# Side-chain recognition between a minibinder and a Thermofilum protein

The target was the methylated-DNA-[protein]-cysteine S-methyltransferase DNA binding domain-containing protein from Thermofilum.

Target sequence: MEYGCFSTKLGKLCGLVDGGKVFYLDTLDVPEYRKHPQGSFIRLLEKELTEYLDGKRQIFSFKPVVQGPYSRRRVLEEVTRIPCGKTITYKELAVSAGIRSPRLVGRILSENNILIIIPCHRVVSVKGLGGYKLGVDVKKMLLDLERSMCGDGNGR

Starting binder, 72 residues: SVRRELLEALRKVARNGGSPEERREAERLAAQFIAQHDKMPLEEAERGIASMTPEEKNAFFIWLRSLLARMQ

Predicted starting complex, target first:
Amino acid sequence: MEYGCFSTKLGKLCGLVDGGKVFYLDTLDVPEYRKHPQGSFIRLLEKELTEYLDGKRQIFSFKPVVQGPYSRRRVLEEVTRIPCGKTITYKELAVSAGIRSPRLVGRILSENNILIIIPCHRVVSVKGLGGYKLGVDVKKMLLDLERSMCGDGNGR
Amino acid sequence: SVRRELLEALRKVARNGGSPEERREAERLAAQFIAQHDKMPLEEAERGIASMTPEEKNAFFIWLRSLLARMQ
């Protein structure tokens, strides 16, 4: 396990990793995890996140360890399959995860603590962006970034 | 207060990895919390946790700790 906090365009992020697996990536610094070294995988995570936020990386070499009981894991697994530059609605996610309630899906996404690597910012409302843990302005910025670097080329 | 006891148990696991007894206590309290939080039968929450691999349980405890910290 490695742990460290670093500055990004989104502000401070703190990551808990084991090799190429991510267990935590969020804004809250967890004092109990500071005993873990800030090693080469934390430096790699910081580098890849910086590249992504600069529009220079579409795919992370890290994989999230999906969290929680079965229904939460199903939702987050479906989220992880949404490609860069694409979005789905809360209703569509509920259907594909086998969850009857789009409201429950929204709560599960608001409780995601592996930001960006589990791309809950790619889940939107039919009427607009919906909520996001880091705020709607950040959600819009991430979606605009992804549309620019991951969207279709010229033509269709 | 299951929430306070769970947070305390999770802090022990986070600091030192937890003894087998400390991890079992965290799992028991987590089942009670999840049953209440997600409005499911306790037995269902217990089965869901028991079916997790050690890696899945570690990720689950990390998630629970961050969730509880935000509720304060």

All structures were modelled, and computation rather than experiment decided whether a swap helped binding, harmed it or left it alone.

## Contacts from helices 1, 2 and 4

The first candidate combined D38E and W63R, and computed binding went down sharply. In the parent, D38 on helix 2 formed salt bridges with target R72 and R107. W63 on helix 4 lay against target Q67, R72 and E111 and hydrogen-bonded to the E111 backbone. The candidate could not be placed reliably on the target. Trading a broad aromatic ring for a positive charge near R72 was a plausible cause, although the swaps were not separated.

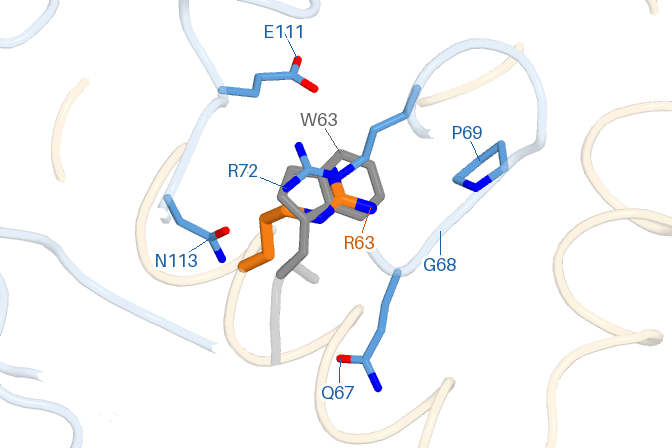
W63R near target Q67, R72 and E111, with the old side chain gray, the new one orange and target residues blue. The close-ups each come from a single predicted structure, whose polar contacts are dashed; some don't hold up in repeat predictions, and the text doesn't count them.

R15Y, on helix 1, was predicted to weaken binding greatly. The arginine had made a salt bridge with target E32 and a backbone hydrogen bond to K35. Tyrosine made neither and rested on target H36, suggesting that its rigid ring fitted poorly where the flexible chain had been.

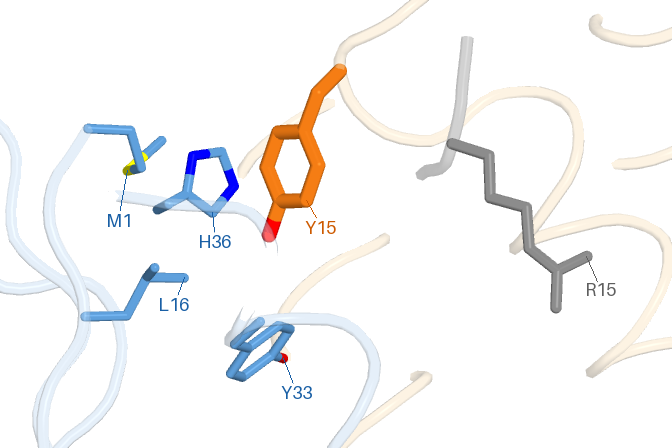
R15Y with target M1, L16, Y33 and H36, the old binder laid onto the new pose.

Pairing D38E with I62L gave a candidate far inferior by the score. Binder E38 kept the bridge to target R107, lost that to R72 and approached the like charge of E111. On helix 4, I62 had packed against target L16, F23 and Y33; leucine left F23 and added a backbone hydrogen bond to Y33. Contacts with target K35, V65 and P69 also disappeared, so either swap may have shifted how the binder sat.

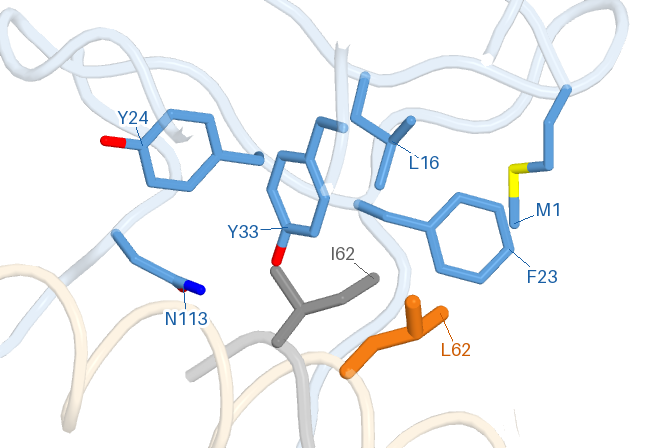
I62L among target L16, F23, Y24 and Y33.

With R65F, on helix 4, predicted affinity was much higher. Arginine had offered a salt bridge to target E32, whereas phenylalanine packed against V30, E32 and Y33. This patch apparently favored a nonpolar face over a countercharge, as even glutamate has carbon atoms to pack against. Elsewhere, binder E56, A59 and F60 gained contact with target Q67, while the losses included the bridge from binder D38 to target R72. This candidate became the parent.

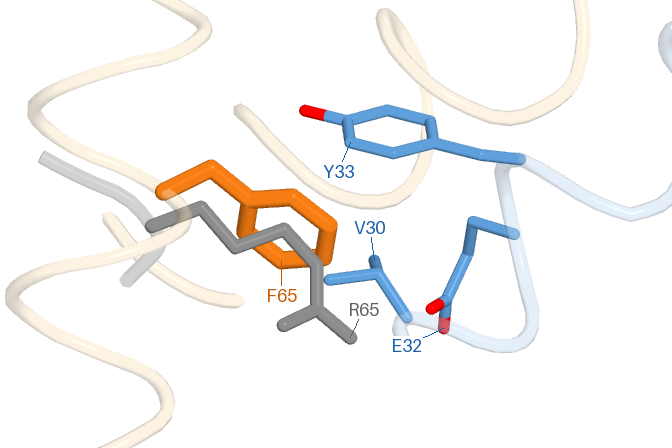
R65F beside target V30, E32 and Y33.

D38R with F60Q left computed binding about level. Reversing the charge at binder position 38 replaced the bridge to target R107 with one to E111 and put like charges together at R107. On helix 4, glutamine retained F60's contact with target G68 but not Q67. Because the target presented both charges near position 38, either sign could apparently find a partner.

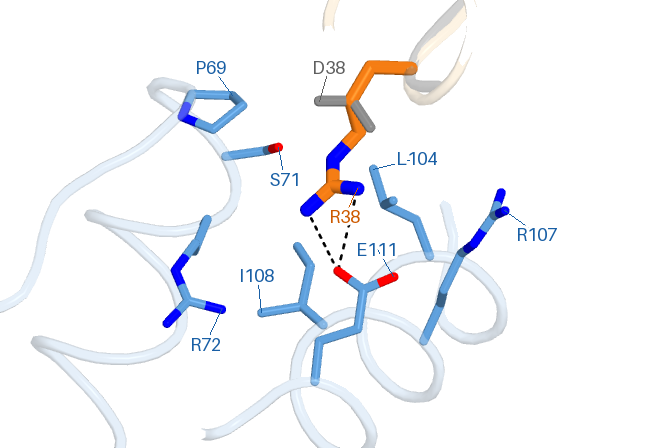
D38R near target R72, R107 and E111.

The swap R70W made no appreciable difference to predicted affinity. Near the end of helix 4, arginine had bridged to target D26 and hydrogen-bonded to T27, while lying close to positively charged K133. Tryptophan lay against target L28 and K133 instead, perhaps repaying the lost polar bonds through packing and reduced repulsion. The parent kept R70.

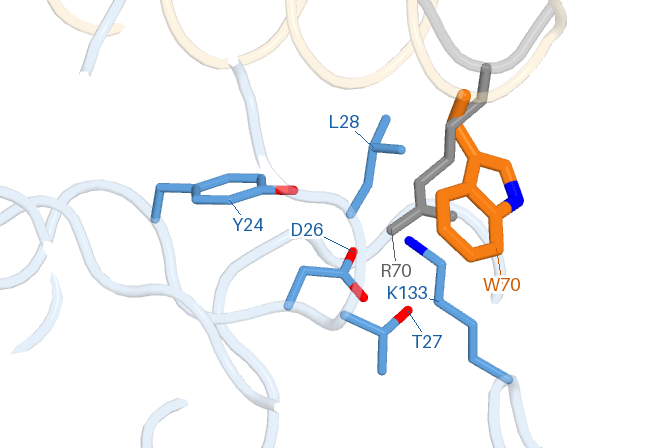
R70W with target D26, T27, L28 and K133.

## The target's G68–P69 loop and the helix 1 edge

A candidate carrying G48M and A69E was superior by the score. Glycine 48 on helix 3 had made no lasting contact, but methionine reached target G68 and P69, and binder M40 joined it against P69. Binder position 69 only grazed target L28, whether alanine or glutamate. Added nonpolar cover for the loop was therefore the likelier explanation, though neither swap was tested alone. Both were carried into the new parent.

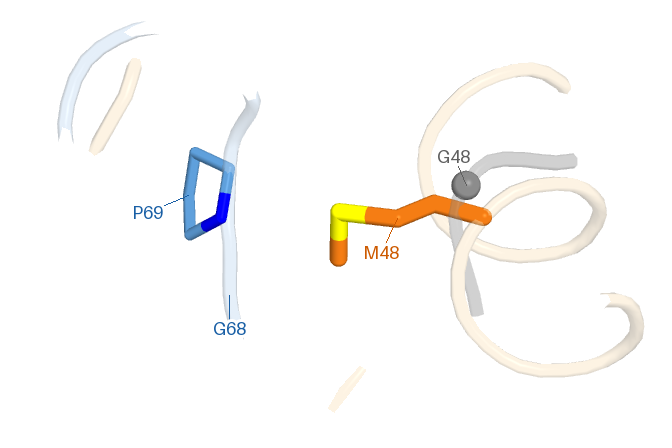
G48M beside target G68 and P69.

Computed binding held steady when R15L was combined with E69N. Binder L15 gave up the salt bridge but preserved both the packing against target E32 and the backbone hydrogen bond to K35. Binder N69 merely brushed target L28 and V30. The charge at position 15 thus seemed dispensable, pointing to shape as tyrosine's earlier problem.

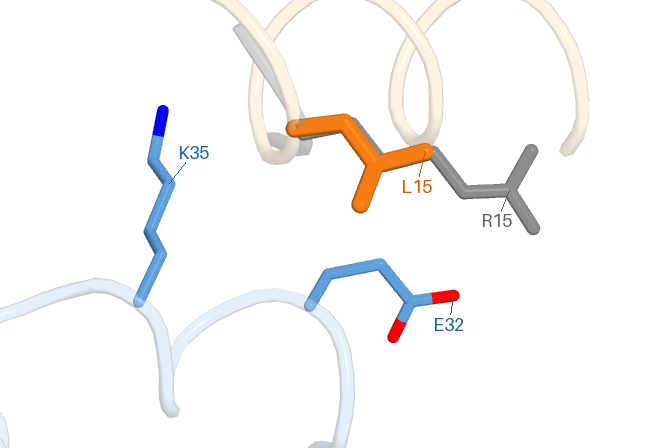
R15L next to target E32 and K35.

## Charged patches around target R107 and K133

D38N alone was predicted to preserve binding. Like aspartate, asparagine rested against target P69, but it lacked the salt bridge to R107. That bridge evidently contributed little in this parent, as is common for ion pairs that must compete with water.

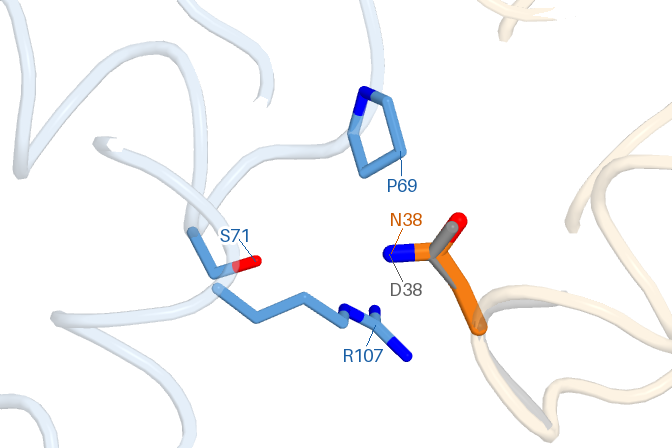
D38N with target P69, S71 and R107.

S66E, on helix 4, scored about the same as the parent. Serine had touched target Y24. Glutamate kept that contact and reached K133 to form a salt bridge, but also pressed against the target's acidic D26. Attraction and repulsion may have cancelled.

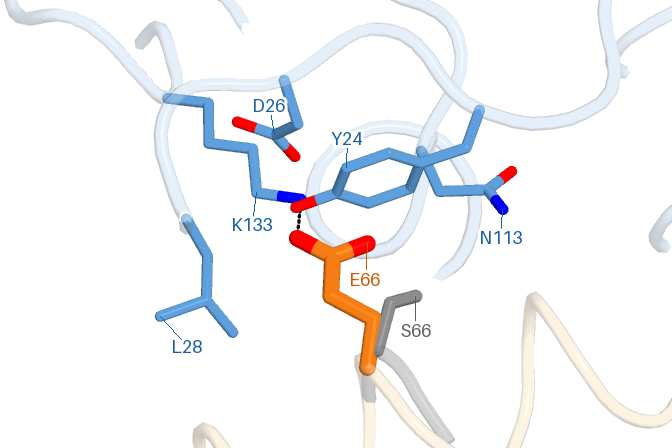
S66E among target Y24, D26 and K133.

With D38K and E69V together, predicted affinity was essentially unchanged. Lysine exchanged aspartate's contacts with target P69 and R107 for a bridge to E111, while neighboring binder H37 lost its hold on R107 and E111. Valine made fuller contact with target L28 than glutamate had. These changes were presumably either minor or mutually offsetting.

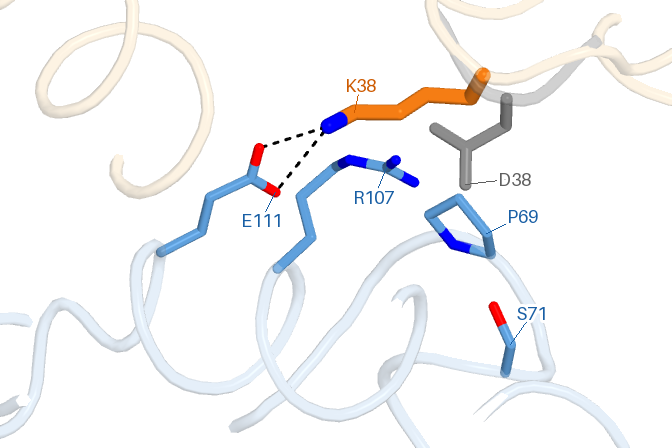
D38K near target P69, R107 and E111.

The D38F candidate was neither superior nor inferior by the score. Its ring maintained packing against target P69 without the R107 bridge, reinforcing the view that binder position 38 was permissive. The backbone hydrogen bond from binder R15 to target K35 also vanished at no net cost, so losing that bond was unlikely by itself to explain R15Y.

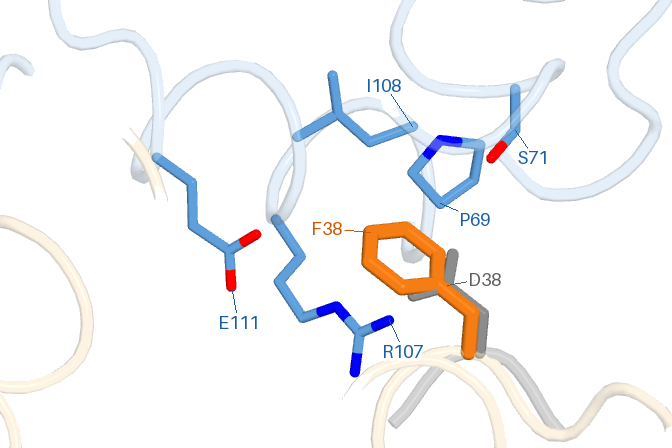
D38F with target P69, R107, I108 and E111.

## The binding face of helix 4

F60V and R70M together had little effect on computed binding. Valine retained F60's contact with target Q67 but not G68. Methionine still lay against target K133, shedding arginine's bonds to D26 and T27 along with its unfavorable charge pairing. Binder W63 also lost its hydrogen bond to the target E111 backbone. Neither the ring at position 60 nor the charge at 70 appeared essential.

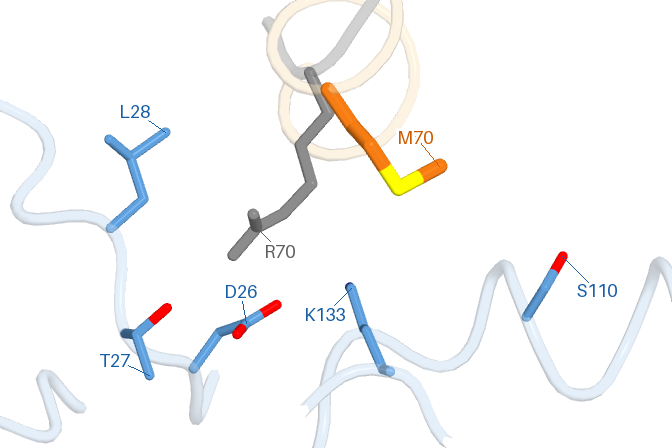
R70M beside target D26, T27 and K133.

After I62V, predicted affinity stayed close to the parent's. Valine, one carbon smaller, kept isoleucine's contacts with target L16, F23 and Y33 and added Y24. The shorter branched side chain seemed sufficient for this largely aromatic surface.

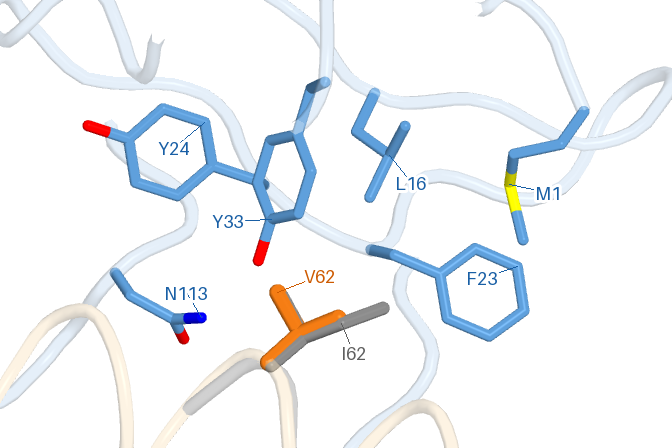
I62V among target L16, F23, Y24 and Y33.

I62T also left computed binding about where it was. Threonine lost target L16, retained F23 and Y33, and gained Y24. Isoleucine, valine and threonine all branch at the beta carbon, next to the backbone, whereas leucine branches farther out. Shape may therefore have mattered more here than strict hydrophobicity, although leucine had been tried only alongside another swap.

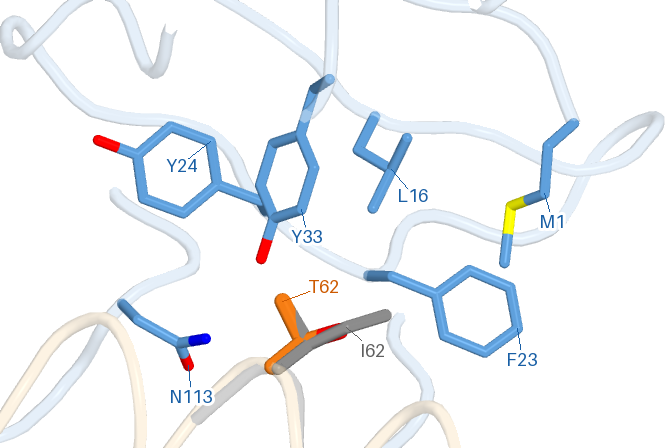
I62T with target F23, Y24 and Y33.

For F60D, predicted affinity was far lower. Phenylalanine had covered target Q67 and G68, and the aspartate candidate yielded no dependable bound model to compare. Since candidates with glutamine or valine there had been tolerated, the likely penalty was placing a negative charge against the loop, where it would lose water without gaining a countercharge.

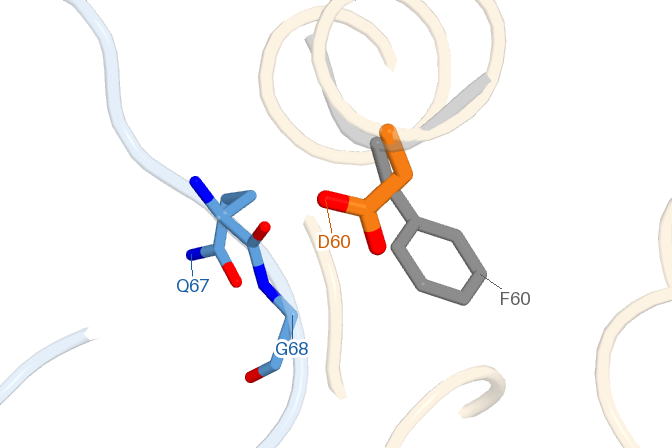
F60D near target Q67 and G68, the candidate laid onto the parent's pose.

## Polar contacts with target E32, R107 and D26

R11K, on helix 1, was predicted neither to strengthen nor to weaken binding. Arginine had packed against target E32 and formed a salt bridge with it, while lysine scarcely reached it. This ion pair, too, appeared to add little.

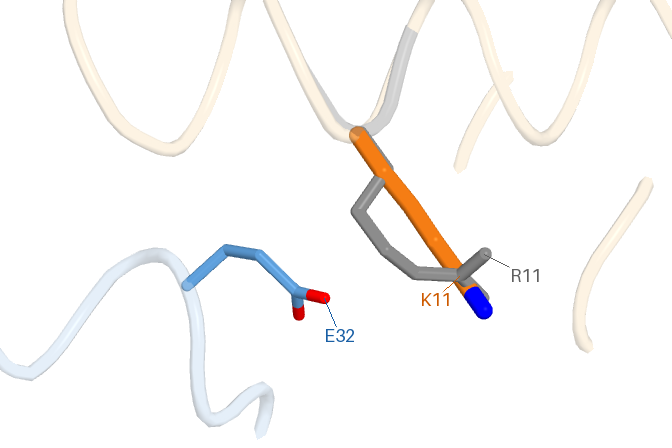
R11K beside target E32.

Combining E27M and D38E produced a candidate on a par with the parent by the score. Binder position 27, on helix 2, had no persistent target contact in either form, and E38 reproduced aspartate's contacts with target P69 and R107. This cast suspicion on W63R and I62L in the earlier pairs. The evidence was indirect, however, because D38 in the starting binder had also bridged to target R72.

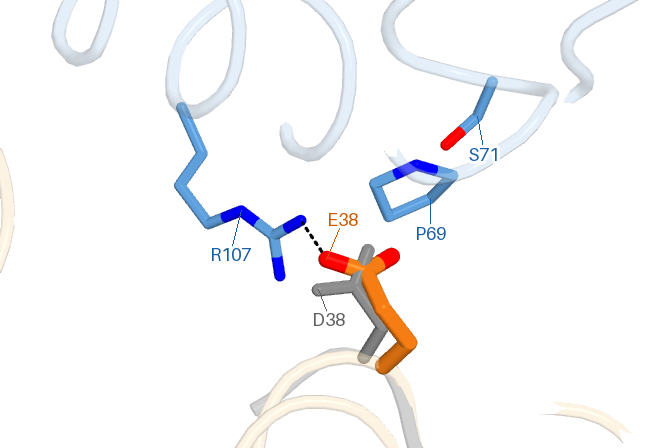
D38E with target P69, S71 and R107.

When E56A accompanied R70E, computed binding went down steeply. Binder E56 had packed against and hydrogen-bonded to target Q67, and R70 had bonded to target D26 and T27. No trustworthy arrangement of the new complex emerged. As tryptophan and methionine had been tolerated at position 70, repulsion between glutamate and target D26 was a reasonable suspect, but removing the E56 contacts could equally have been responsible. The parent was retained.

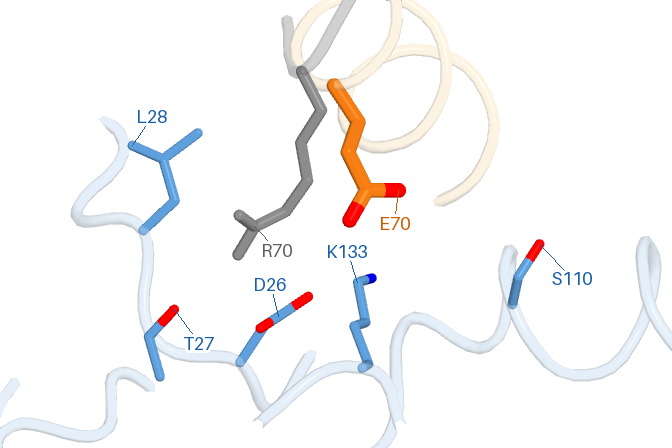
R70E near target D26, T27 and K133, the candidate laid onto the parent's pose.

## The interface as a whole

The best design carried G48M, R65F and A69E. Its predicted affinity was far higher than that of the starting binder, and its interface was modelled with confidence.

Final sequence: SVRRELLEALRKVARNGGSPEERREAERLAAQFIAQHDKMPLEEAERMIASMTPEEKNAFFIWLFSLLERMQ

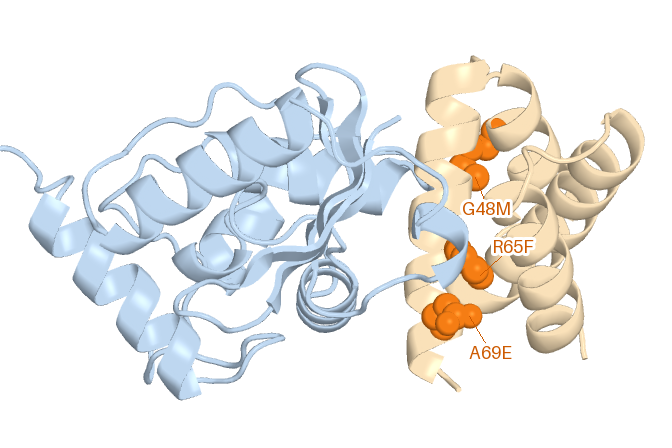
The final complex, with the target pale blue, the binder pale orange and the side chains from G48M, R65F and A69E as orange spheres.

The predictions favored a binder that laid helix 4 across the target with well-fitted nonpolar side chains. The clearest preference was for phenylalanine at binder position 65, against target V30, E32 and Y33. Beta-branched residues suited position 62, against target F23 and Y33, and binder W63 seemed worth preserving beside target P69, R72 and N113. Methionine at position 48 probably helped by covering the target's G68–P69 loop, next to which position 60 accepted uncharged residues of several sizes.

Individual salt bridges counted for less: binder positions 38 and 69 accepted varied chemistry, 11 accepted lysine, 15 leucine, 66 glutamate, and 70 large neutral side chains. The predictions argued directly against tyrosine at 15 and aspartate at 60. On the weaker evidence of paired swaps, they also discouraged arginine at 63, leucine at 62, alanine at 56 and glutamate at 70.